Engineer: The target is the eukaryotic protein translation factor SUI1 homolog: MSDIDTQFSSAFDPFAEANADDSSVGTGTKDYVHVRIQQRNGRKSLTTVQGLKKEYSYNKILKDLKKEFCCNGTVVQDPELGQVIQLQGDQRKNVATFLVQAGIAKKENIKIHGF

The starting minibinder is: SRADLEAEIDEIMDLRDAKNERMRRQIRRRLARYAAAGGRGGRKRRERPADPEELDDDAYDEVAEEFAEEERRQDRRWKRLLAKEAAA

The predicted pose of the binder on its target:
Amino acid sequence: MSDIDTQFSSAFDPFAEANADDSSVGTGTKDYVHVRIQQRNGRKSLTTVQGLKKEYSYNKILKDLKKEFCCNGTVVQDPELGQVIQLQGDQRKNVATFLVQAGIAKKENIKIHGF
Amino acid sequence: SRADLEAEIDEIMDLRDAKNERMRRQIRRRLARYAAAGGRGGRKRRERPADPEELDDDAYDEVAEEFAEEERRQDRRWKRLLAKEAAA
């Protein structure tokens, strides 16, 4: 009977783990930054950047990207992913380089899709 | 229709590129005025590149303020059109 009480009362503290899950769960699994291209036609394309940490100011990052590459861009809201940066043109390499140089993301944590 | 929506999106992308080209030209004009005036008043002096097509960070900021309202309007239209496309 004491073993059952011990397991019931202290086997899991799911509320403590849930609280930890709120702030720091998923070590090394949800920090990927995804850089994609969307081809609209043979001349027009968009680059999207997803998965930047919420603590960053996306508008400031966008402003710096627009200055650095002299390109158009916008931050859009995604209900599931949060904020997504869109850049006009194929800026995939430029964005990846900038994010690493600015210390916003590590090279191994950036995934470039569409090559 | 869907074809009309896609044409509107292509048009706004062209308008955004044209606005960016106008900004680039104004940046070059400001750099030329600074050189003709014999110095950089009121802003941090930076080594001028020999290529006039390179953008000066301070000149960019000044010109971007002049285009800010147009950019905000274009960005709102852009976001609305993309949202319509995603819902269609």

Analyst: These structures and binding effects are computed predictions, so experiments could show something different.

Engineer: What do E71I and K79A, both in the binder's second helix, do?

Analyst: Predicted binding is essentially unchanged. Binder Glu71 gives up a salt bridge with target Lys66, and binder Lys79 its contacts with target Thr74 and the Val75 backbone. Binder Asp75 now pairs with Lys66, which may compensate. Only improvements are carried forward, so the start remains the running best.

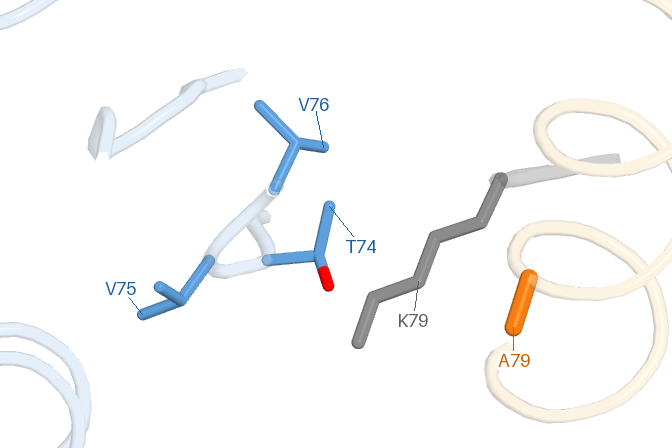
K79A is shown by target Thr74, Val75 and Val76, with the old side chain gray, the new one orange and target residues blue. These views use one predicted model apiece and draw its polar contacts as dashes; some don't hold up in repeat predictions, and the text doesn't count them.

Engineer: What about R24M in the first helix, with E71L?

Analyst: Predicted affinity decreases sharply, and the mutant has no reliable placement on the target. Binder Arg24 normally rests against target Cys70 and hydrogen-bonds to its backbone. Methionine's side chain cannot donate that bond, a plausible cause, though E71L may contribute.

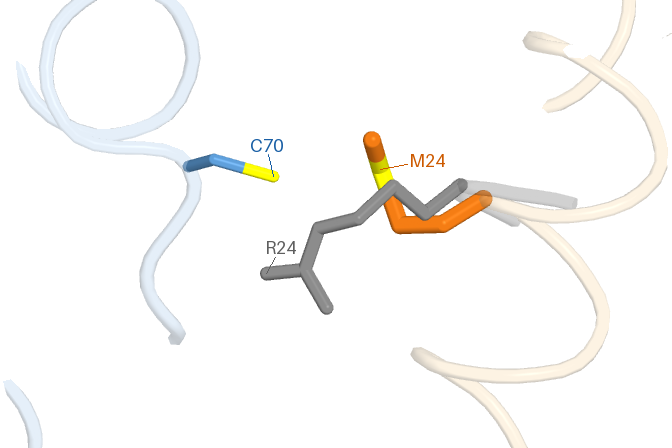
R24M is overlaid on the earlier pose beside target Cys70.

Engineer: How does M13F in the first helix fare with A64E in the second?

Analyst: Predicted binding is greatly reduced, with no convincing complex. Binder Met13 lies against target Arg40, Lys44 and Gln88, where a rigid phenyl ring may fit less well than flexible methionine. Binder Ala64 has no lasting target contact, but the charge added there could also matter.

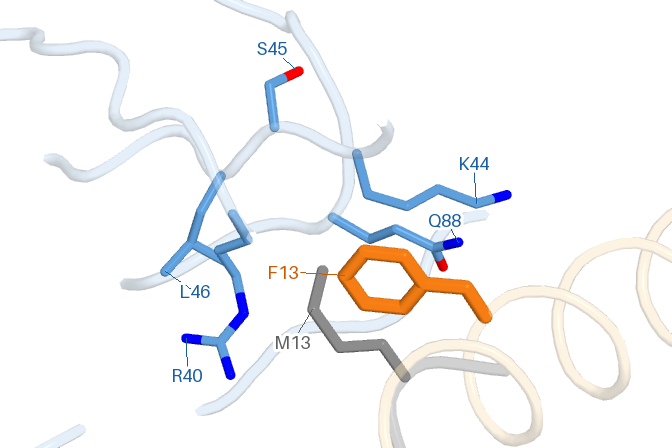
M13F appears among target Arg40, Lys44, Ser45, Leu46 and Gln88.

Engineer: And L55F with Y60V, in the second helix?

Analyst: There is a large decrease in predicted affinity, and the binder's position becomes uncertain. Its Leu55 and Tyr60 originally touch target Cys70 and Lys67, respectively. Phenylalanine may crowd the cysteine, while valine may be too short to cover the lysine's hydrocarbon stem.

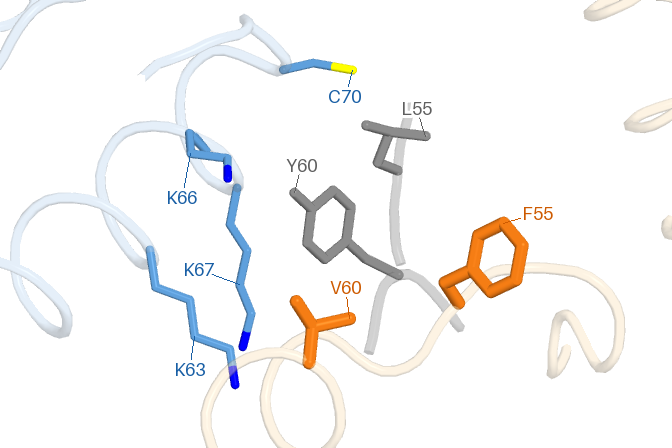
Y60V and L55F are overlaid on the earlier pose near target Lys63, Lys66, Lys67 and Cys70.

Engineer: What happens with I9T and D17K in the first helix?

Analyst: Predicted binding is much reduced, leaving no dependable pose. In the running best, Ile9 leans on target Arg40, and Asp17 hydrogen-bonds to target Asn72 and Gln88. Threonine offers less nonpolar surface and lysine cannot accept those bonds, so either could be responsible.

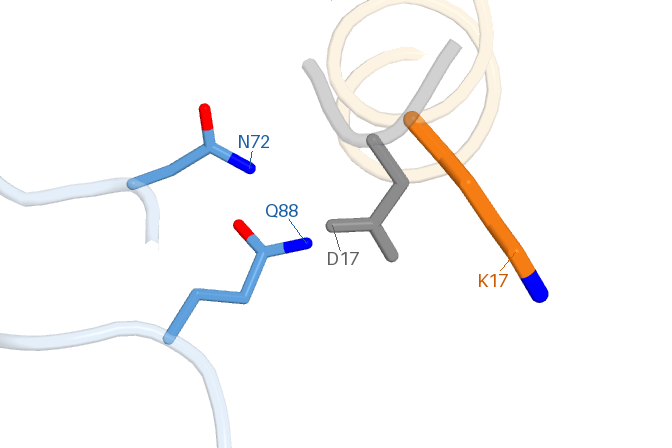
D17K is superimposed on the earlier pose by target Asn72 and Gln88.

Engineer: What do L55P and D75L do in the second helix?

Analyst: They decrease predicted affinity steeply, and no clear binding mode emerges. Proline may distort the helix where binder Leu55 meets target Cys70. Leucine also lacks the oxygens that let binder Asp75 hydrogen-bond to target Thr74.

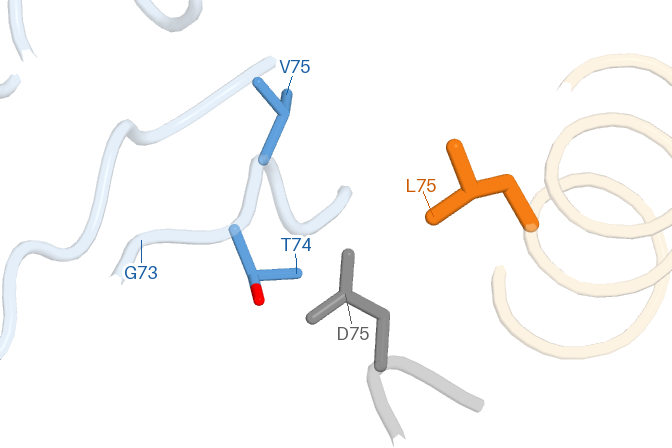
D75L is overlaid on the earlier pose near target Gly73, Thr74 and Val75.

Engineer: How about E71D with K79L?

Analyst: Predicted binding is strongly reduced, without a trustworthy pose. Aspartate keeps the charge but has less reach toward target Lys66, and leucine cannot supply lysine's bond to the target Val75 backbone. Yet the E71I and K79A mutant tolerates losing those interactions, so lost contacts alone do not explain this.

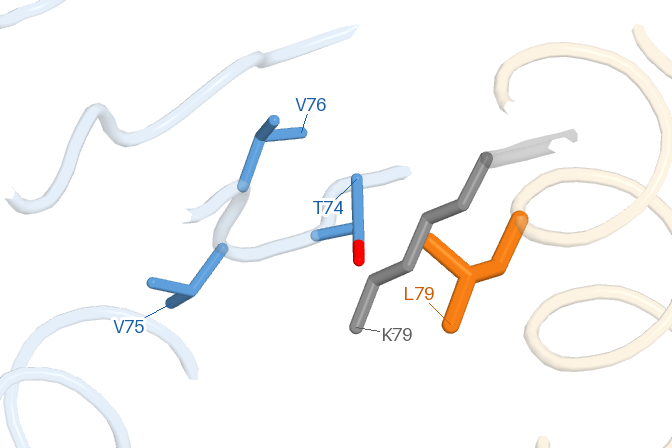
K79L is shown beside target Thr74, Val75 and Val76.

Engineer: What follows from R16Y in the first helix, with D75T?

Analyst: Predicted affinity decreases greatly, and the docking is unresolved. Binder Arg16 ordinarily lies against target Asn72 and hydrogen-bonds to Thr74 and Gln88. Tyrosine probably cannot reproduce arginine's spread of donors, and D75T may further disturb bonding to Thr74.

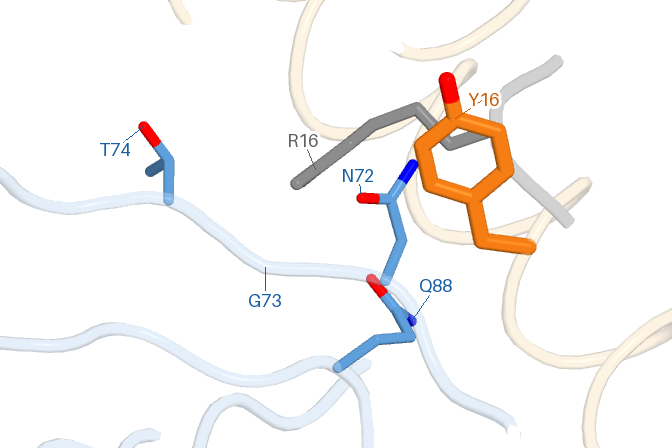
R16Y appears with target Asn72, Gly73, Thr74 and Gln88.

Engineer: And R16A with D75K, at the same positions?

Analyst: Predicted binding is again heavily reduced, with no settled pose. Alanine removes arginine's reach and polar tip, while lysine reverses the charge beside target Thr74. Both mutants suggest this polar network matters, but neither separates the two positions.

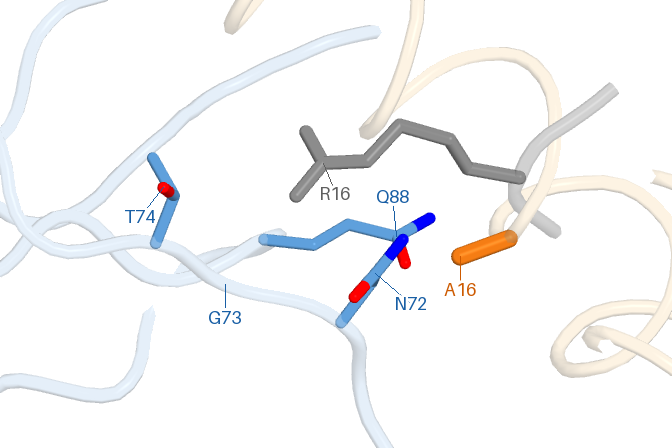
R16A is drawn beside target Asn72, Gly73, Thr74 and Gln88.

Engineer: What about D14Y in the first helix, with K79L?

Analyst: Predicted affinity decreases sharply, and the new contacts are uncertain. Tyrosine cannot keep binder Asp14's salt bridge to target Lys44, which may be costly. However, K79L also occurs in an earlier unfavorable mutant and could share the blame.

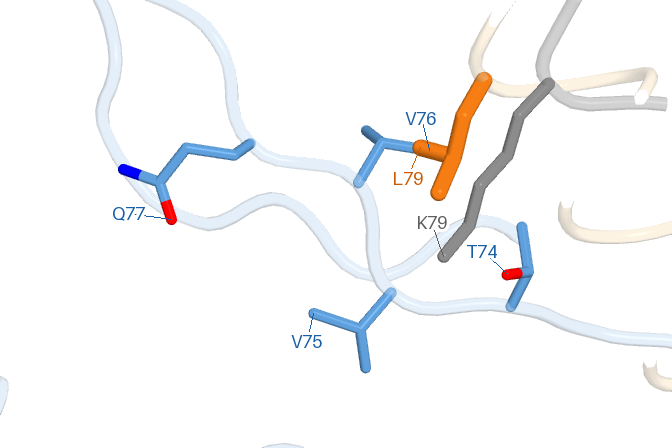
K79L is shown near target Thr74, Val75, Val76 and Gln77.

Engineer: How does N20T in the first helix do with L81F in the second?

Analyst: The pair greatly reduces predicted binding and yields no reliable complex. Binder Asn20 normally touches target Asn72 and hydrogen-bonds to the Cys70 backbone, whereas binder Leu81 has no persistent target contact. Altered bonding or added bulk could be responsible, and this mutant cannot distinguish them.

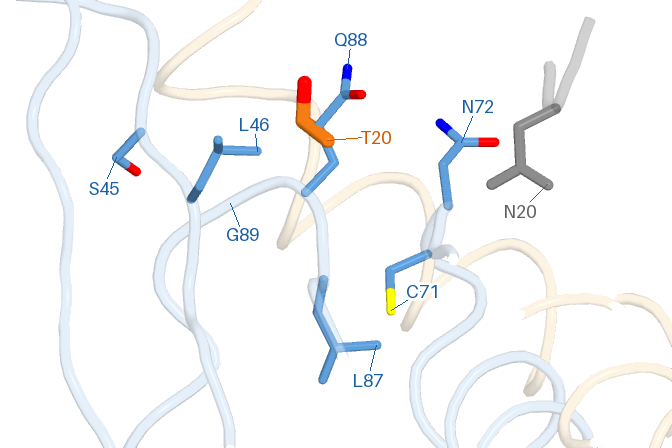
N20T is overlaid on the earlier pose, with target residues including Cys71, Asn72 and Gln88.

Engineer: What about D10H in the first helix, with D51T in a loop?

Analyst: Predicted binding is improved, making this the running best. Binder Asp10 touches target Lys44, while His10 also reaches Asn41, and binder Arg16 settles against target Gln88. The ring may offer a broader packing surface. Binder position 51 makes no steady contact either way, though an indirect contribution is possible.

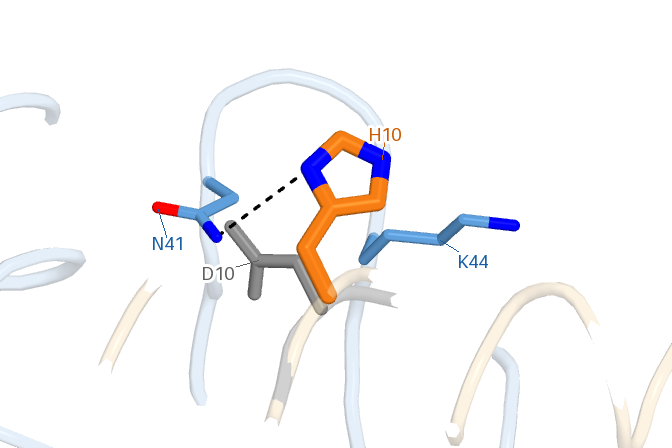
D10H is shown by target Asn41 and Lys44, with the old binder superimposed on the new pose.

Engineer: On that background, what do D56Y in the second helix and A88Q at the binder's end do?

Analyst: Predicted affinity increases, and both are carried forward. Binder Asp56 has no stable target partner, but Tyr56 hydrogen-bonds to the backbone of target Lys67, presumably thanks to its longer reach. The binder's last residue stays unengaged, although its effect is not tested separately.

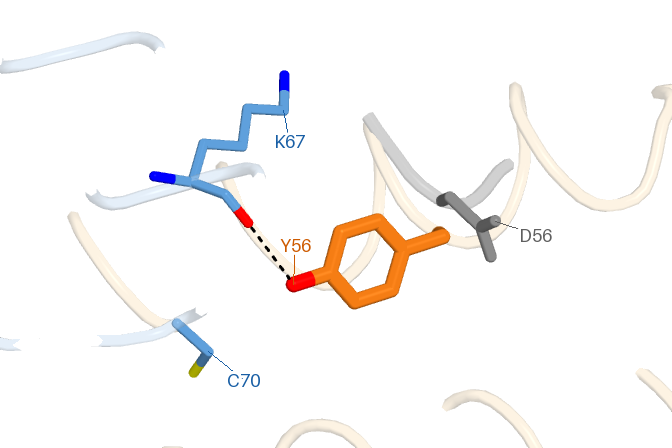
D56Y appears beside target Lys67 and Cys70.

Engineer: And H10N, with E54D in the second helix?

Analyst: Predicted binding is about the same, so the running best stands. Like histidine, binder Asn10 touches target Asn41, and it adds a hydrogen bond there without evident net benefit. Neither acid at binder position 54 holds a target contact.

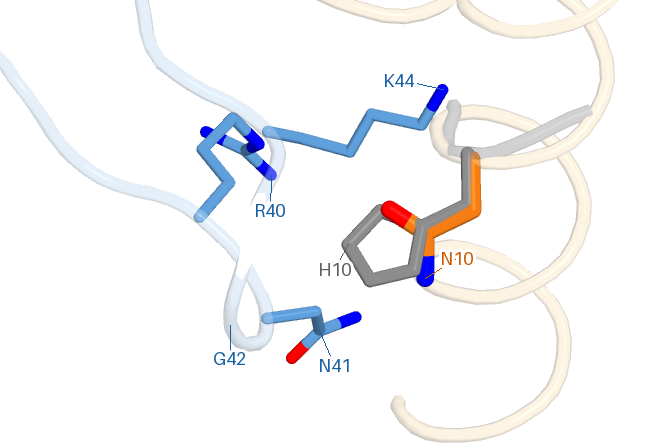
H10N is drawn with target Arg40, Asn41, Gly42 and Lys44.

Engineer: What comes of D17Q, with W78Y in the second helix?

Analyst: Predicted binding is greatly reduced, with no credible pose. In the running best, Asp17 forms a salt bridge with target Lys44 and bonds to Gln88, while binder Trp78 covers target Leu46 and Thr74 and bonds to Gln86. Losing the charge, shrinking the aromatic surface, or both may explain it.

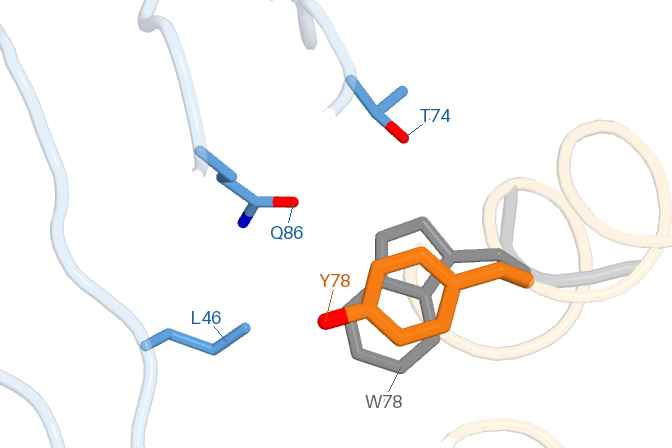
W78Y is overlaid on the earlier pose by target Leu46, Thr74 and Gln86.

Engineer: What if D17Q comes with R24D instead?

Analyst: Predicted affinity decreases steeply here too, and the binder finds no definite position. Besides neutralizing binder Asp17, this puts a short acid where arginine donates a hydrogen bond to the target Cys70 backbone, probably a poor match for a carbonyl oxygen.

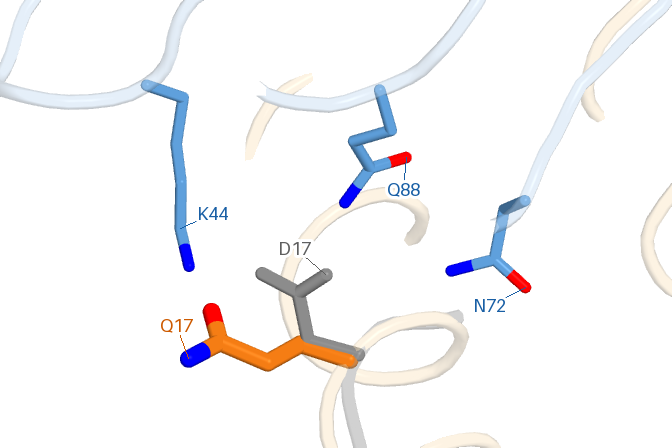
D17Q is superimposed on the earlier pose near target Lys44, Asn72 and Gln88.

Engineer: How do K19L and R24L fare in the first helix?

Analyst: Predicted binding is much reduced. Binder Leu19 loses lysine's hydrogen bond to target Asn72, and binder Leu24 still touches target Cys70 but cannot bond to its backbone. Binder Arg16 and Asp75 also lose their bonds to target Thr74. Nonpolar contact alone seems insufficient along this target loop.

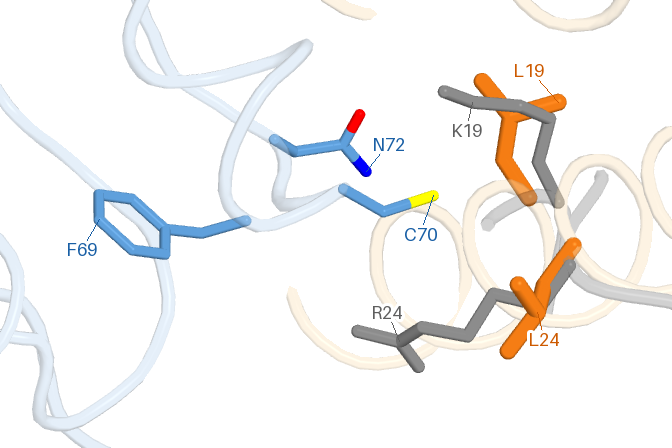
R24L and K19L appear with target Phe69, Cys70 and Asn72.

Engineer: What about M13Y with N20T?

Analyst: Predicted affinity increases, and this mutant becomes the running best. Binder Tyr13 keeps methionine's contacts with target Lys44, Leu46 and Gln88, trades Arg40 for Ser45, and hydrogen-bonds to the Ser45 and Gly89 backbones. Binder Thr20 touches target Cys70 and bonds to Asn72 instead of the Cys70 backbone. Binder Arg16 gains a bond to the target Gly73 backbone, while binder Asp17 exchanges its Lys44 salt bridge for a bond to Asn72.

The contrast with M13F suggests that the hydroxyl matters, but the accompanying replacements differ. N20T, unfavorable alongside L81F, is at least tolerated here.

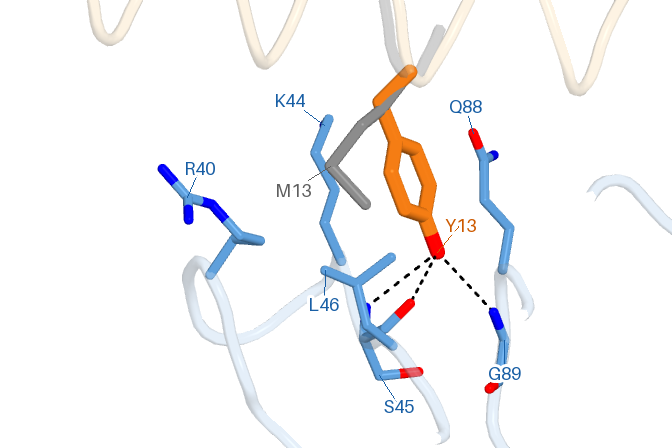
M13Y is shown among target Arg40, Lys44, Ser45, Leu46, Gln88 and Gly89.

Engineer: And E6Q with D17H, in the first helix?

Analyst: Predicted binding is sharply reduced, with no dependable complex. Glutamine cannot keep binder Glu6's salt bridge with target Arg40, and histidine may fit poorly where binder Asp17 bonds to target Asn72 and Gln88. Neither replacement is kept.

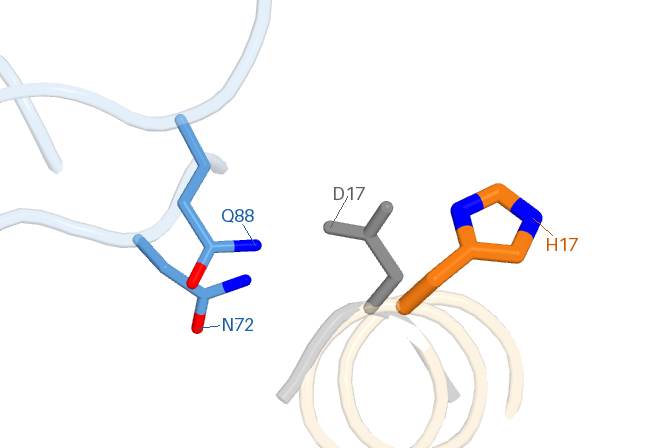
D17H is overlaid on the earlier pose beside target Asn72 and Gln88.

Engineer: Which design is best overall?

Analyst: The one carrying D10H, M13Y, N20T, D51T, D56Y and A88Q, whose predicted binding is greatly improved over the start: SRADLEAEIHEIYDLRDAKTERMRRQIRRRLARYAAAGGRGGRKRRERPATPEELYDDAYDEVAEEFAEEERRQDRRWKRLLAKEAAQ

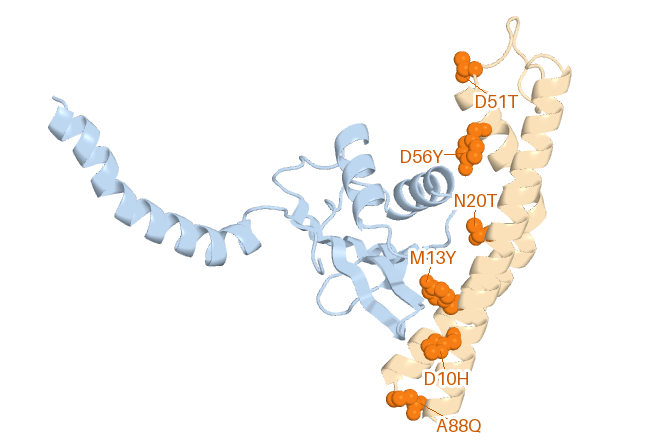
The final complex shows the target in pale blue and the binder in pale orange, with side chains that differ from the start as orange spheres.

Engineer: What does this target want from a binder?

Analyst: The predictions favor a polar center, with binder Arg16, Asp17, Lys19, Thr20 and Arg24 hydrogen-bonding around target Cys70, Asn72, Thr74 and Gln88. They also favor rings that both pack and hydrogen-bond: binder His10 at target Asn41, Tyr13 at Ser45 and Gly89, Tyr56 at Lys67, and Trp78 at Leu46 and Gln86. Binder Ile9 and Tyr60 add packing. Acids meet the target's positive charges, with binder Glu6 and Glu85 at Arg40, Asp14 at Lys44, and Asp57 and Asp61 at Lys67.

Mutants that replace binder Arg16, Asp17, Arg24 or Asp75, shrink Tyr60 or Trp78, or carry K79L are all disfavored. Since every mutant pairs two replacements, these preferences for individual positions remain inferences.